Substitutions in a minibinder for an AMMECR1 domain protein

A proline on a target loop, ringed by hydrophobic binder side chains, is the landmark of this site. Our target is an AMMECR1 domain-containing protein from unclassified Acidobacteriota, and our binder has 63 residues. Every structure and outcome here is a computed prediction that no measurement has verified.

Target sequence: MFQLTESDQHFLLQTARNSVRSYLAGETPRTSEPAPGVLREPRGIFVSIHKGGQLRGCIGNVHAGGPLYRSAGECAISAAVGDPRFMPLTTAELPFVEFEISVLSPIERVEHIDKIQIGLHGLLISKGSSRGLLLPQVASTYGWNCEKFLQETCIKAGLKPNDWKDGATIHCFSALVFSERQFHLSATT

Starting binder sequence: MRKLKLTDEFRENFKKLLKKKKLKAKFIKTEYGWFAEFTEETHDKIVNPFNKSFKNRDFLFAY

Computed backbone of the complex, before any changes:
Amino acid sequence: MFQLTESDQHFLLQTARNSVRSYLAGETPRTSEPAPGVLREPRGIFVSIHKGGQLRGCIGNVHAGGPLYRSAGECAISAAVGDPRFMPLTTAELPFVEFEISVLSPIERVEHIDKIQIGLHGLLISKGSSRGLLLPQVASTYGWNCEKFLQETCIKAGLKPNDWKDGATIHCFSALVFSERQFHLSATT
Amino acid sequence: MRKLKLTDEFRENFKKLLKKKKLKAKFIKTEYGWFAEFTEETHDKIVNPFNKSFKNRDFLFAY
């Protein structure tokens, strides 16, 4: 089972925030290279930014790429300034946002929907070139059952709500989710 | 082609971003809201060109 210590989680959250701060300041983001270990493992990752309890950006990749500590900083910058759903984050906003990181297990094809566990699994649904993803915490937050979760993921992908029954491919994954609120990290600047 | 669900609030900002970057997307209204549809090339230019960790360019707009 993939695990990160609280120290590892804290390090990744700080890396995310510091990378965004440096980028917005026009500086080259510097990422301290951790000792050999889990922070160097390639994993799928999403960085979410919230402001006042509302989503402010969320970008990531379900497939493993480079080492986790580097990916956290890169995805944080993308979530802050590369998410076209939102205006680019400003330096003045940094004290008022909360970073959240989701580190993903390898994705798995779902053959039977009764395998999907609300509160554990996120979904990736695709049909043709249409793709949509919802993280595990989304379904829990809204109190969705499995069918609603599937329908909402289809809508996210630009599909009809019931396309999961008709030619769509369903993948699931689990995520280790942690945020600055969990560690009472104060935004400084 | 990628599809991105947009809130009404930010659809106009995305149009401005596309114009500024000289990029193209199709905007589609459905009963489930507005979507932008764009190429994989356009997607890569919108996300973060500094993100070198992911070779498959499979970035997703999540939540």
């Amino acid at each position: 089972m993939f695990q990160l210590t609280e120290s590892d989680q804290h390090f990744l959250l700080q890396t995310a925030r510091n990378s965004v701060r440096s980028y917005l300041a026009g500086e080259t983001p510097r990422t301290s290279e951790p000792a050999p270990g889990v922070l160097r493992e390639p994993r799928g990752i999403f960085v979410s930014i919230h402001k006042g309890g509302q989503l402010r950006g969320c970008i990531g990749n379900v497939h493993a790429g480079g080492p986790l500590y580097r990916s956290a900083g890169e995805c944080a910058i993308s979530a802050a300034v590369g998410d076209p759903r939102f205006m680019p984050l400003t330096t003045a906003e940094l004290p008022f946002v909360e970073f959240e990181i989701s580190v993903l297990s390898p994705i798995e094809r779902v053959e039977h929907i009764d395998k999907i566990q609300i509160g554990l699994h996120g979904l990736l649904i695709s049909k043709g070139s249409s793709r949509g993803l919802l993280l595990p915490q989304v379904a829990s937050t809204y109190g969705w059952n499995c069918e609603k979760f599937l329908q909402e993921t289809c809508i996210k992908a630009g599909l009809k709500p019931n396309d999961w029954k008709d030619g769509a491919t369903i993948h699931c994954f689990s995520a280790l989710v942690f945020s600055e609120r969990q560690f009472h990290l104060s935004a400084t600047t | 082609m990628r599809k991105l669900k947009l809130t009404d609030e930010f659809r106009e900002n995305f149009k401005k971003l596309l114009k500024k970057k000289k990029l193209k997307a199709k905007f589609i209204k459905t009963e489930y809201g507005w979507f932008a549809e764009f190429t994989e090339e356009t997607h890569d230019k919108i996300v973060n060109p500094f993100n070198k960790s992911f070779k498959n360019r499979d970035f997703l707009f999540a939540y």

That proline is the target's Pro84. Two binder helices meet it, while the binder's tail pairs with the target strand from Cys58 to Gly60. We compare each design with the best so far, which we call the working design.

We begin with N51F, in a binder loop where the asparagine rests against the target's Glu74. For this variant, predicted binding strength shrinks sharply. No reliable bound arrangement emerges, so we can only suspect that a bulky ring fits poorly beside that acid.

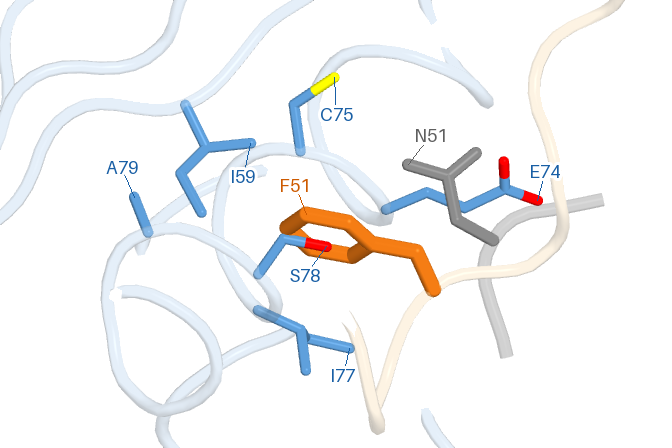
N51F laid onto the earlier pose near target Glu74, Ile77 and Ser78, with the old side chain gray, the new one orange and target residues blue. The close-ups each come from a single predicted structure, whose polar contacts are dashed; the description keeps to bonds found in a majority of the models.

L17I changes a leucine on the binder's first helix that touches the target's Pro84. The result is a large gain in predicted affinity, and this becomes the working design. Isoleucine still touches the proline, while binder Asn13 and Phe59 pick up target Arg85 and Asn61 respectively, and binder Leu4 leaves Pro84. Branching nearer the backbone may settle the helix better against the loop.

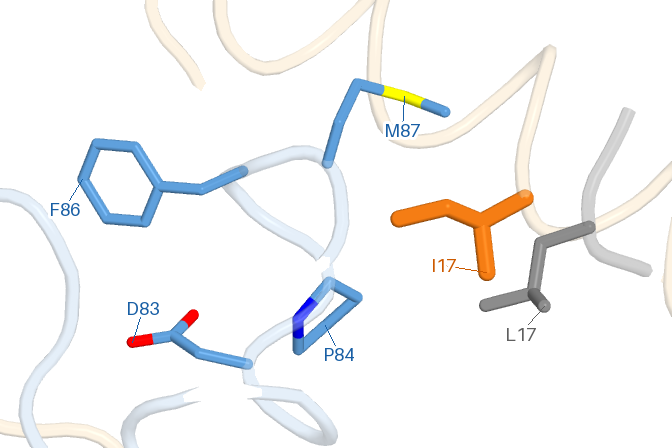
L17I beside target Pro84, Phe86 and Met87.

R2P replaces an arginine on the binder's first strand, close to the like charge of target Arg131. Swapping in proline is expected to leave a much weaker binder, and the complex cannot be placed with confidence. Any relief from repulsion is perhaps outweighed by damage to the strand, since proline lacks a backbone amide hydrogen.

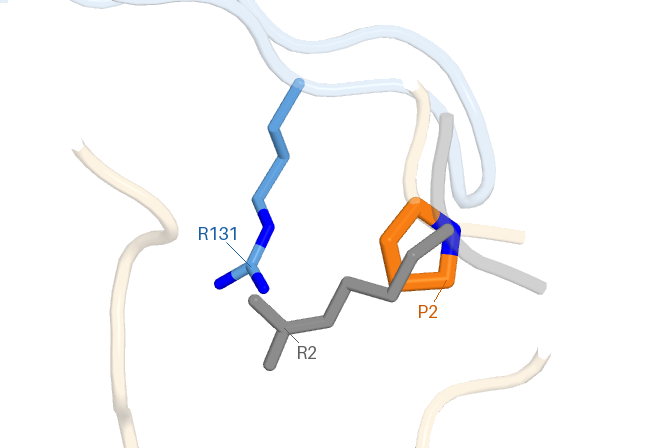
R2P beside target Arg131.

Y63Q alters the tip of the binder's tail, where tyrosine lies against target His50, Leu55 and Val138 and makes a backbone hydrogen bond to Lys156. Carrying it, the binder is predicted to be far weaker than the working design. Glutamine keeps target Leu55 and Val138 and hydrogen-bonds to Ser48, but loses His50 and Lys156. The new bond apparently cannot replace a broad ring.

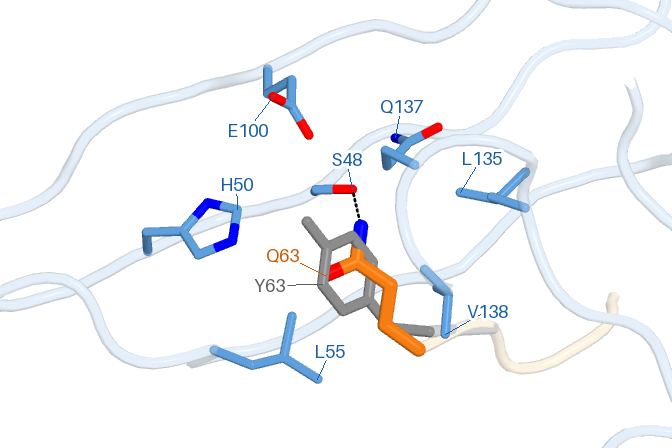
Y63Q among target Ser48, His50, Leu55 and Val138.

Y63E puts an acid in place of that same tyrosine, amid target His50, Leu55 and Val138. This substitution greatly hinders modelled binding. Glutamate retains only Leu55, and binder Asn13 loses its hold on target Arg85 and Phe86. With both neutral and charged replacements faring badly, the missing aromatic surface is the likely common cause.

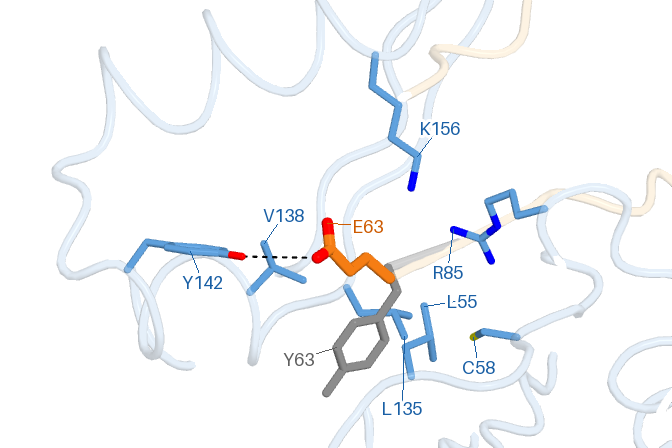
Y63E among target Leu55, Val138 and Lys156.

Also in the tail, F61K changes a phenylalanine that contacts target Ile59, Asp83 and Pro84. Against the working design, the variant ranks far lower for predicted binding. It yields no dependable structure, but a flexible, charged chain plausibly cannot bridge the target's isoleucine and proline as the ring does, even with an aspartate nearby.

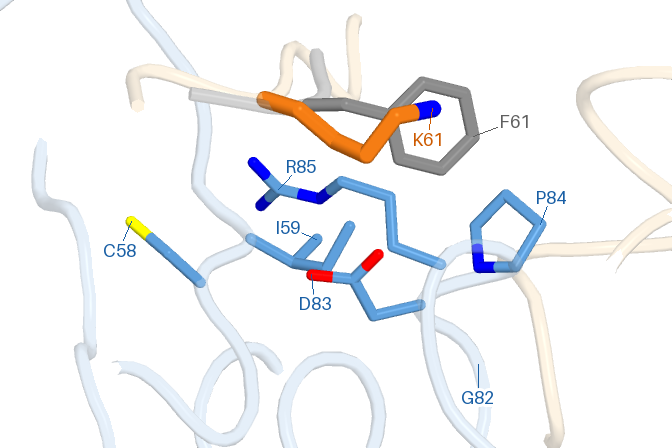
F61K near target Ile59, Asp83 and Pro84.

Back on the binder's first strand, L4E replaces a leucine that leans on target Arg85. Computed binding strength falls steeply. Glutamate forms a salt bridge with target Lys156, but binder Tyr63 loses its backbone bond to that lysine, and some packing elsewhere disappears. The new charge pair may come at the tail's expense.

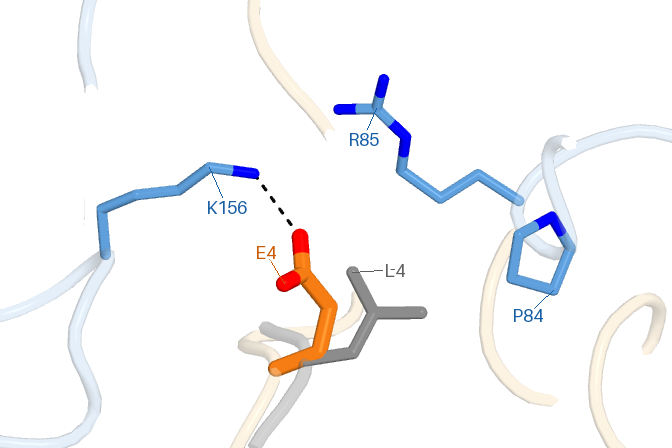
L4E near target Pro84, Arg85 and Lys156.

R57P changes a binder loop arginine that, in the working design, forms a salt bridge with target Glu74 and a hydrogen bond to the backbone of Gly65. The outcome is a loss of predicted affinity. Proline merely grazes target Asn61 and can supply neither interaction, which probably explains the drop.

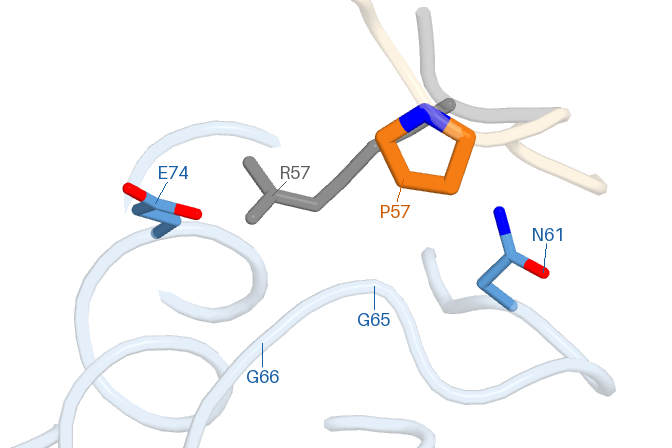
R57P near target Asn61, Gly65 and Glu74.

K3S shortens a lysine on the binder's first strand that only brushes target Ser130, Ala157 and Gly158. Swapping in serine is expected to give a weaker binder. Serine makes similarly faint contact with target Lys156, Ala157 and Gly158, so the contacts do not explain the decline.

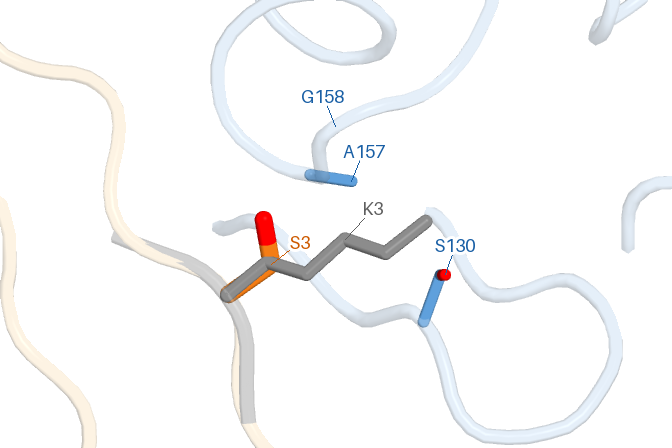
K3S near target Ser130, Ala157 and Gly158.

N13Y takes us to the binder's first helix, where asparagine hydrogen-bonds to the backbone of target Arg85 and nestles against Arg85, Phe86 and Met87. With tyrosine there, the binder is predicted to be much weaker than the working design. Its placement becomes uncertain; presumably the ring is too large for a spot suited to a short amide.

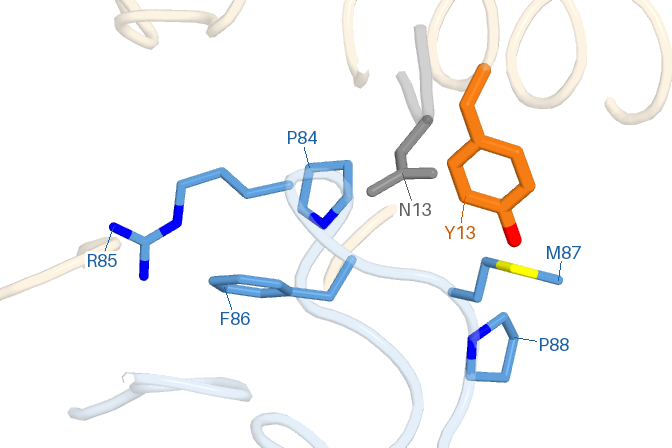
N13Y beside target Arg85, Phe86 and Met87.

A62G removes a methyl group from the binder's tail. The alanine touches target Phe46 and Leu135, and its backbone bonds to Cys58 and Arg85. This substitution helps modelled binding and joins L17I in the working design. Glycine gives up the packing but keeps both bonds, and binder Tyr63 gains a hydrogen bond to target Glu100. A freer backbone may let the tyrosine seat better.

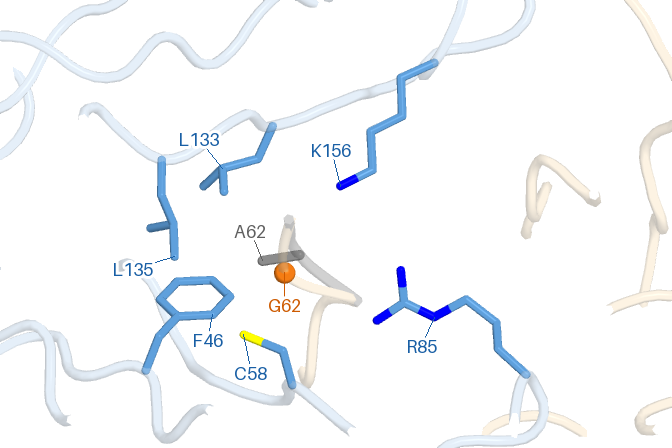
A62G among target Phe46, Cys58, Arg85 and Leu135.

I46F enlarges an isoleucine on the binder's second helix that touches target Pro84. The variant ranks about level for predicted binding, so we keep isoleucine. Phenylalanine meets the same proline, suggesting that either hydrophobic side chain can do this job.

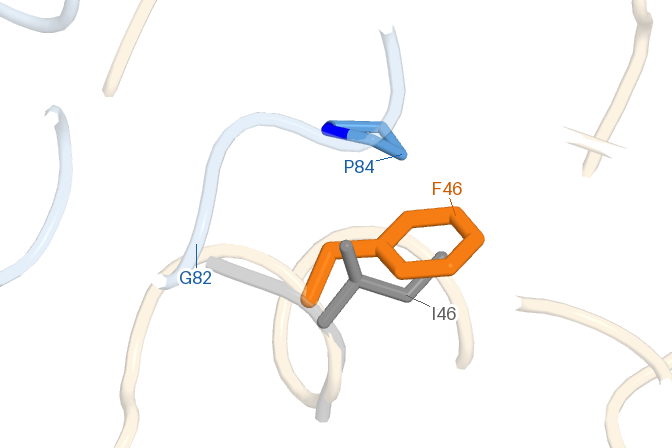
I46F near target Gly82 and Pro84.

On the binder's first helix, F10Q replaces a phenylalanine lying against target Arg85 and Phe86. Predicted binding strength grows, and the working design takes on this substitution too. Glutamine touches only Arg85, and binder Asn13 stops packing against that arginine. A polar side chain may suit the charged neighbour, though the contacts alone do not account for the gain.

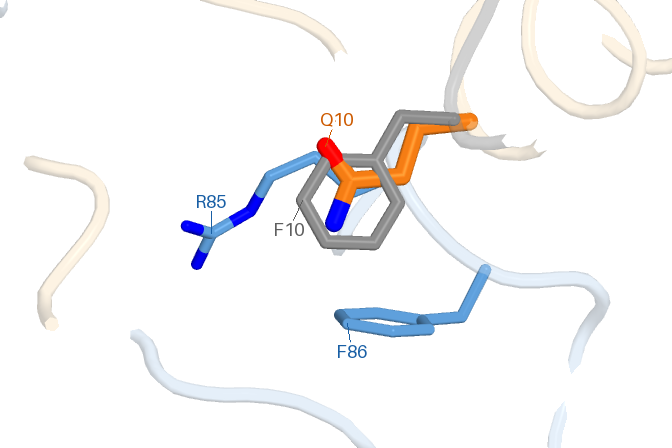
F10Q beside target Arg85 and Phe86.

M1Q changes the binder's amino-terminal methionine, which scarcely reaches target Ser129. Predicted affinity is about unchanged, and methionine stays. Glutamine is just as peripheral, so this position probably contributes little.

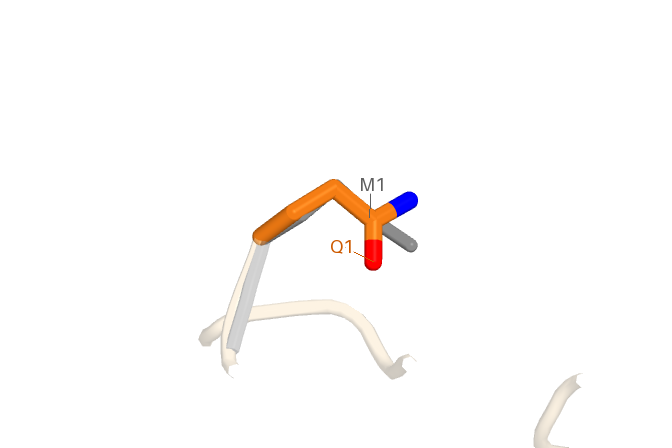
M1Q, with no target residue close enough to be drawn.

K5R exchanges one positive side chain for another on the binder's first strand, where lysine rests on target Ile155. Swapping in arginine is expected to leave a roughly equal binder, so lysine remains. Arginine keeps that contact and adds a salt bridge to target Glu152, whose benefit may be offset by the cost of shedding water.

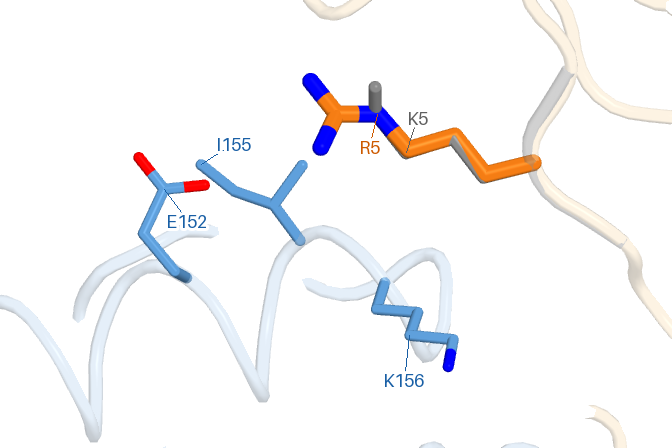
K5R near target Glu152, Ile155 and Lys156.

The best design overall carries L17I, A62G and F10Q. Its interface is confidently modelled, and it is predicted to bind far better than the start.

Final binder sequence: MRKLKLTDEQRENFKKILKKKKLKAKFIKTEYGWFAEFTEETHDKIVNPFNKSFKNRDFLFGY

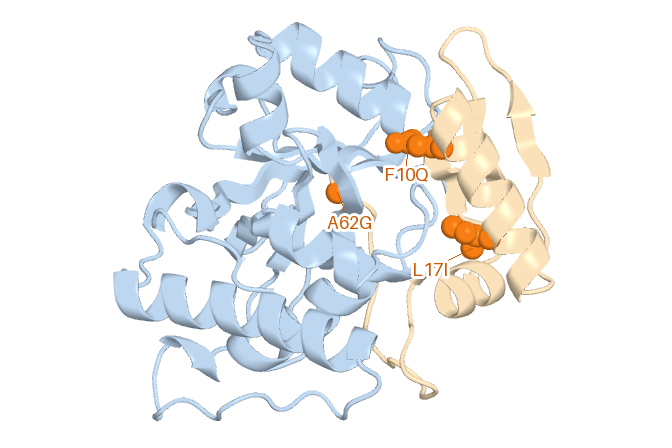
The whole final complex, with the target pale blue, the binder pale orange and side chains that differ from the start as orange spheres.

So what does this target want? Around its Pro84, the predictions favor hydrophobic cover from binder Phe14, Ile17, Phe61 and either isoleucine or phenylalanine at position 46. Beside target Arg85, they favor the binder's amides, Asn13 and Gln10. Along the target strand, they favor backbone pairing through binder Leu60 and a small Gly62, followed by an aromatic Tyr63 that reaches target His50, Leu55, Val138 and Glu100. The target's Glu74 suits a positive partner, supplied by binder Arg57.

On the binder, the predictions disfavor proline at positions 2 and 57, bulky rings at 13 and 51, serine at 3, an acid at 4, and trading the rings at 61 and 63 for flexible polar chains. A new salt bridge or hydrogen bond does not by itself promise better predicted binding, so we have to weigh it against what it displaces.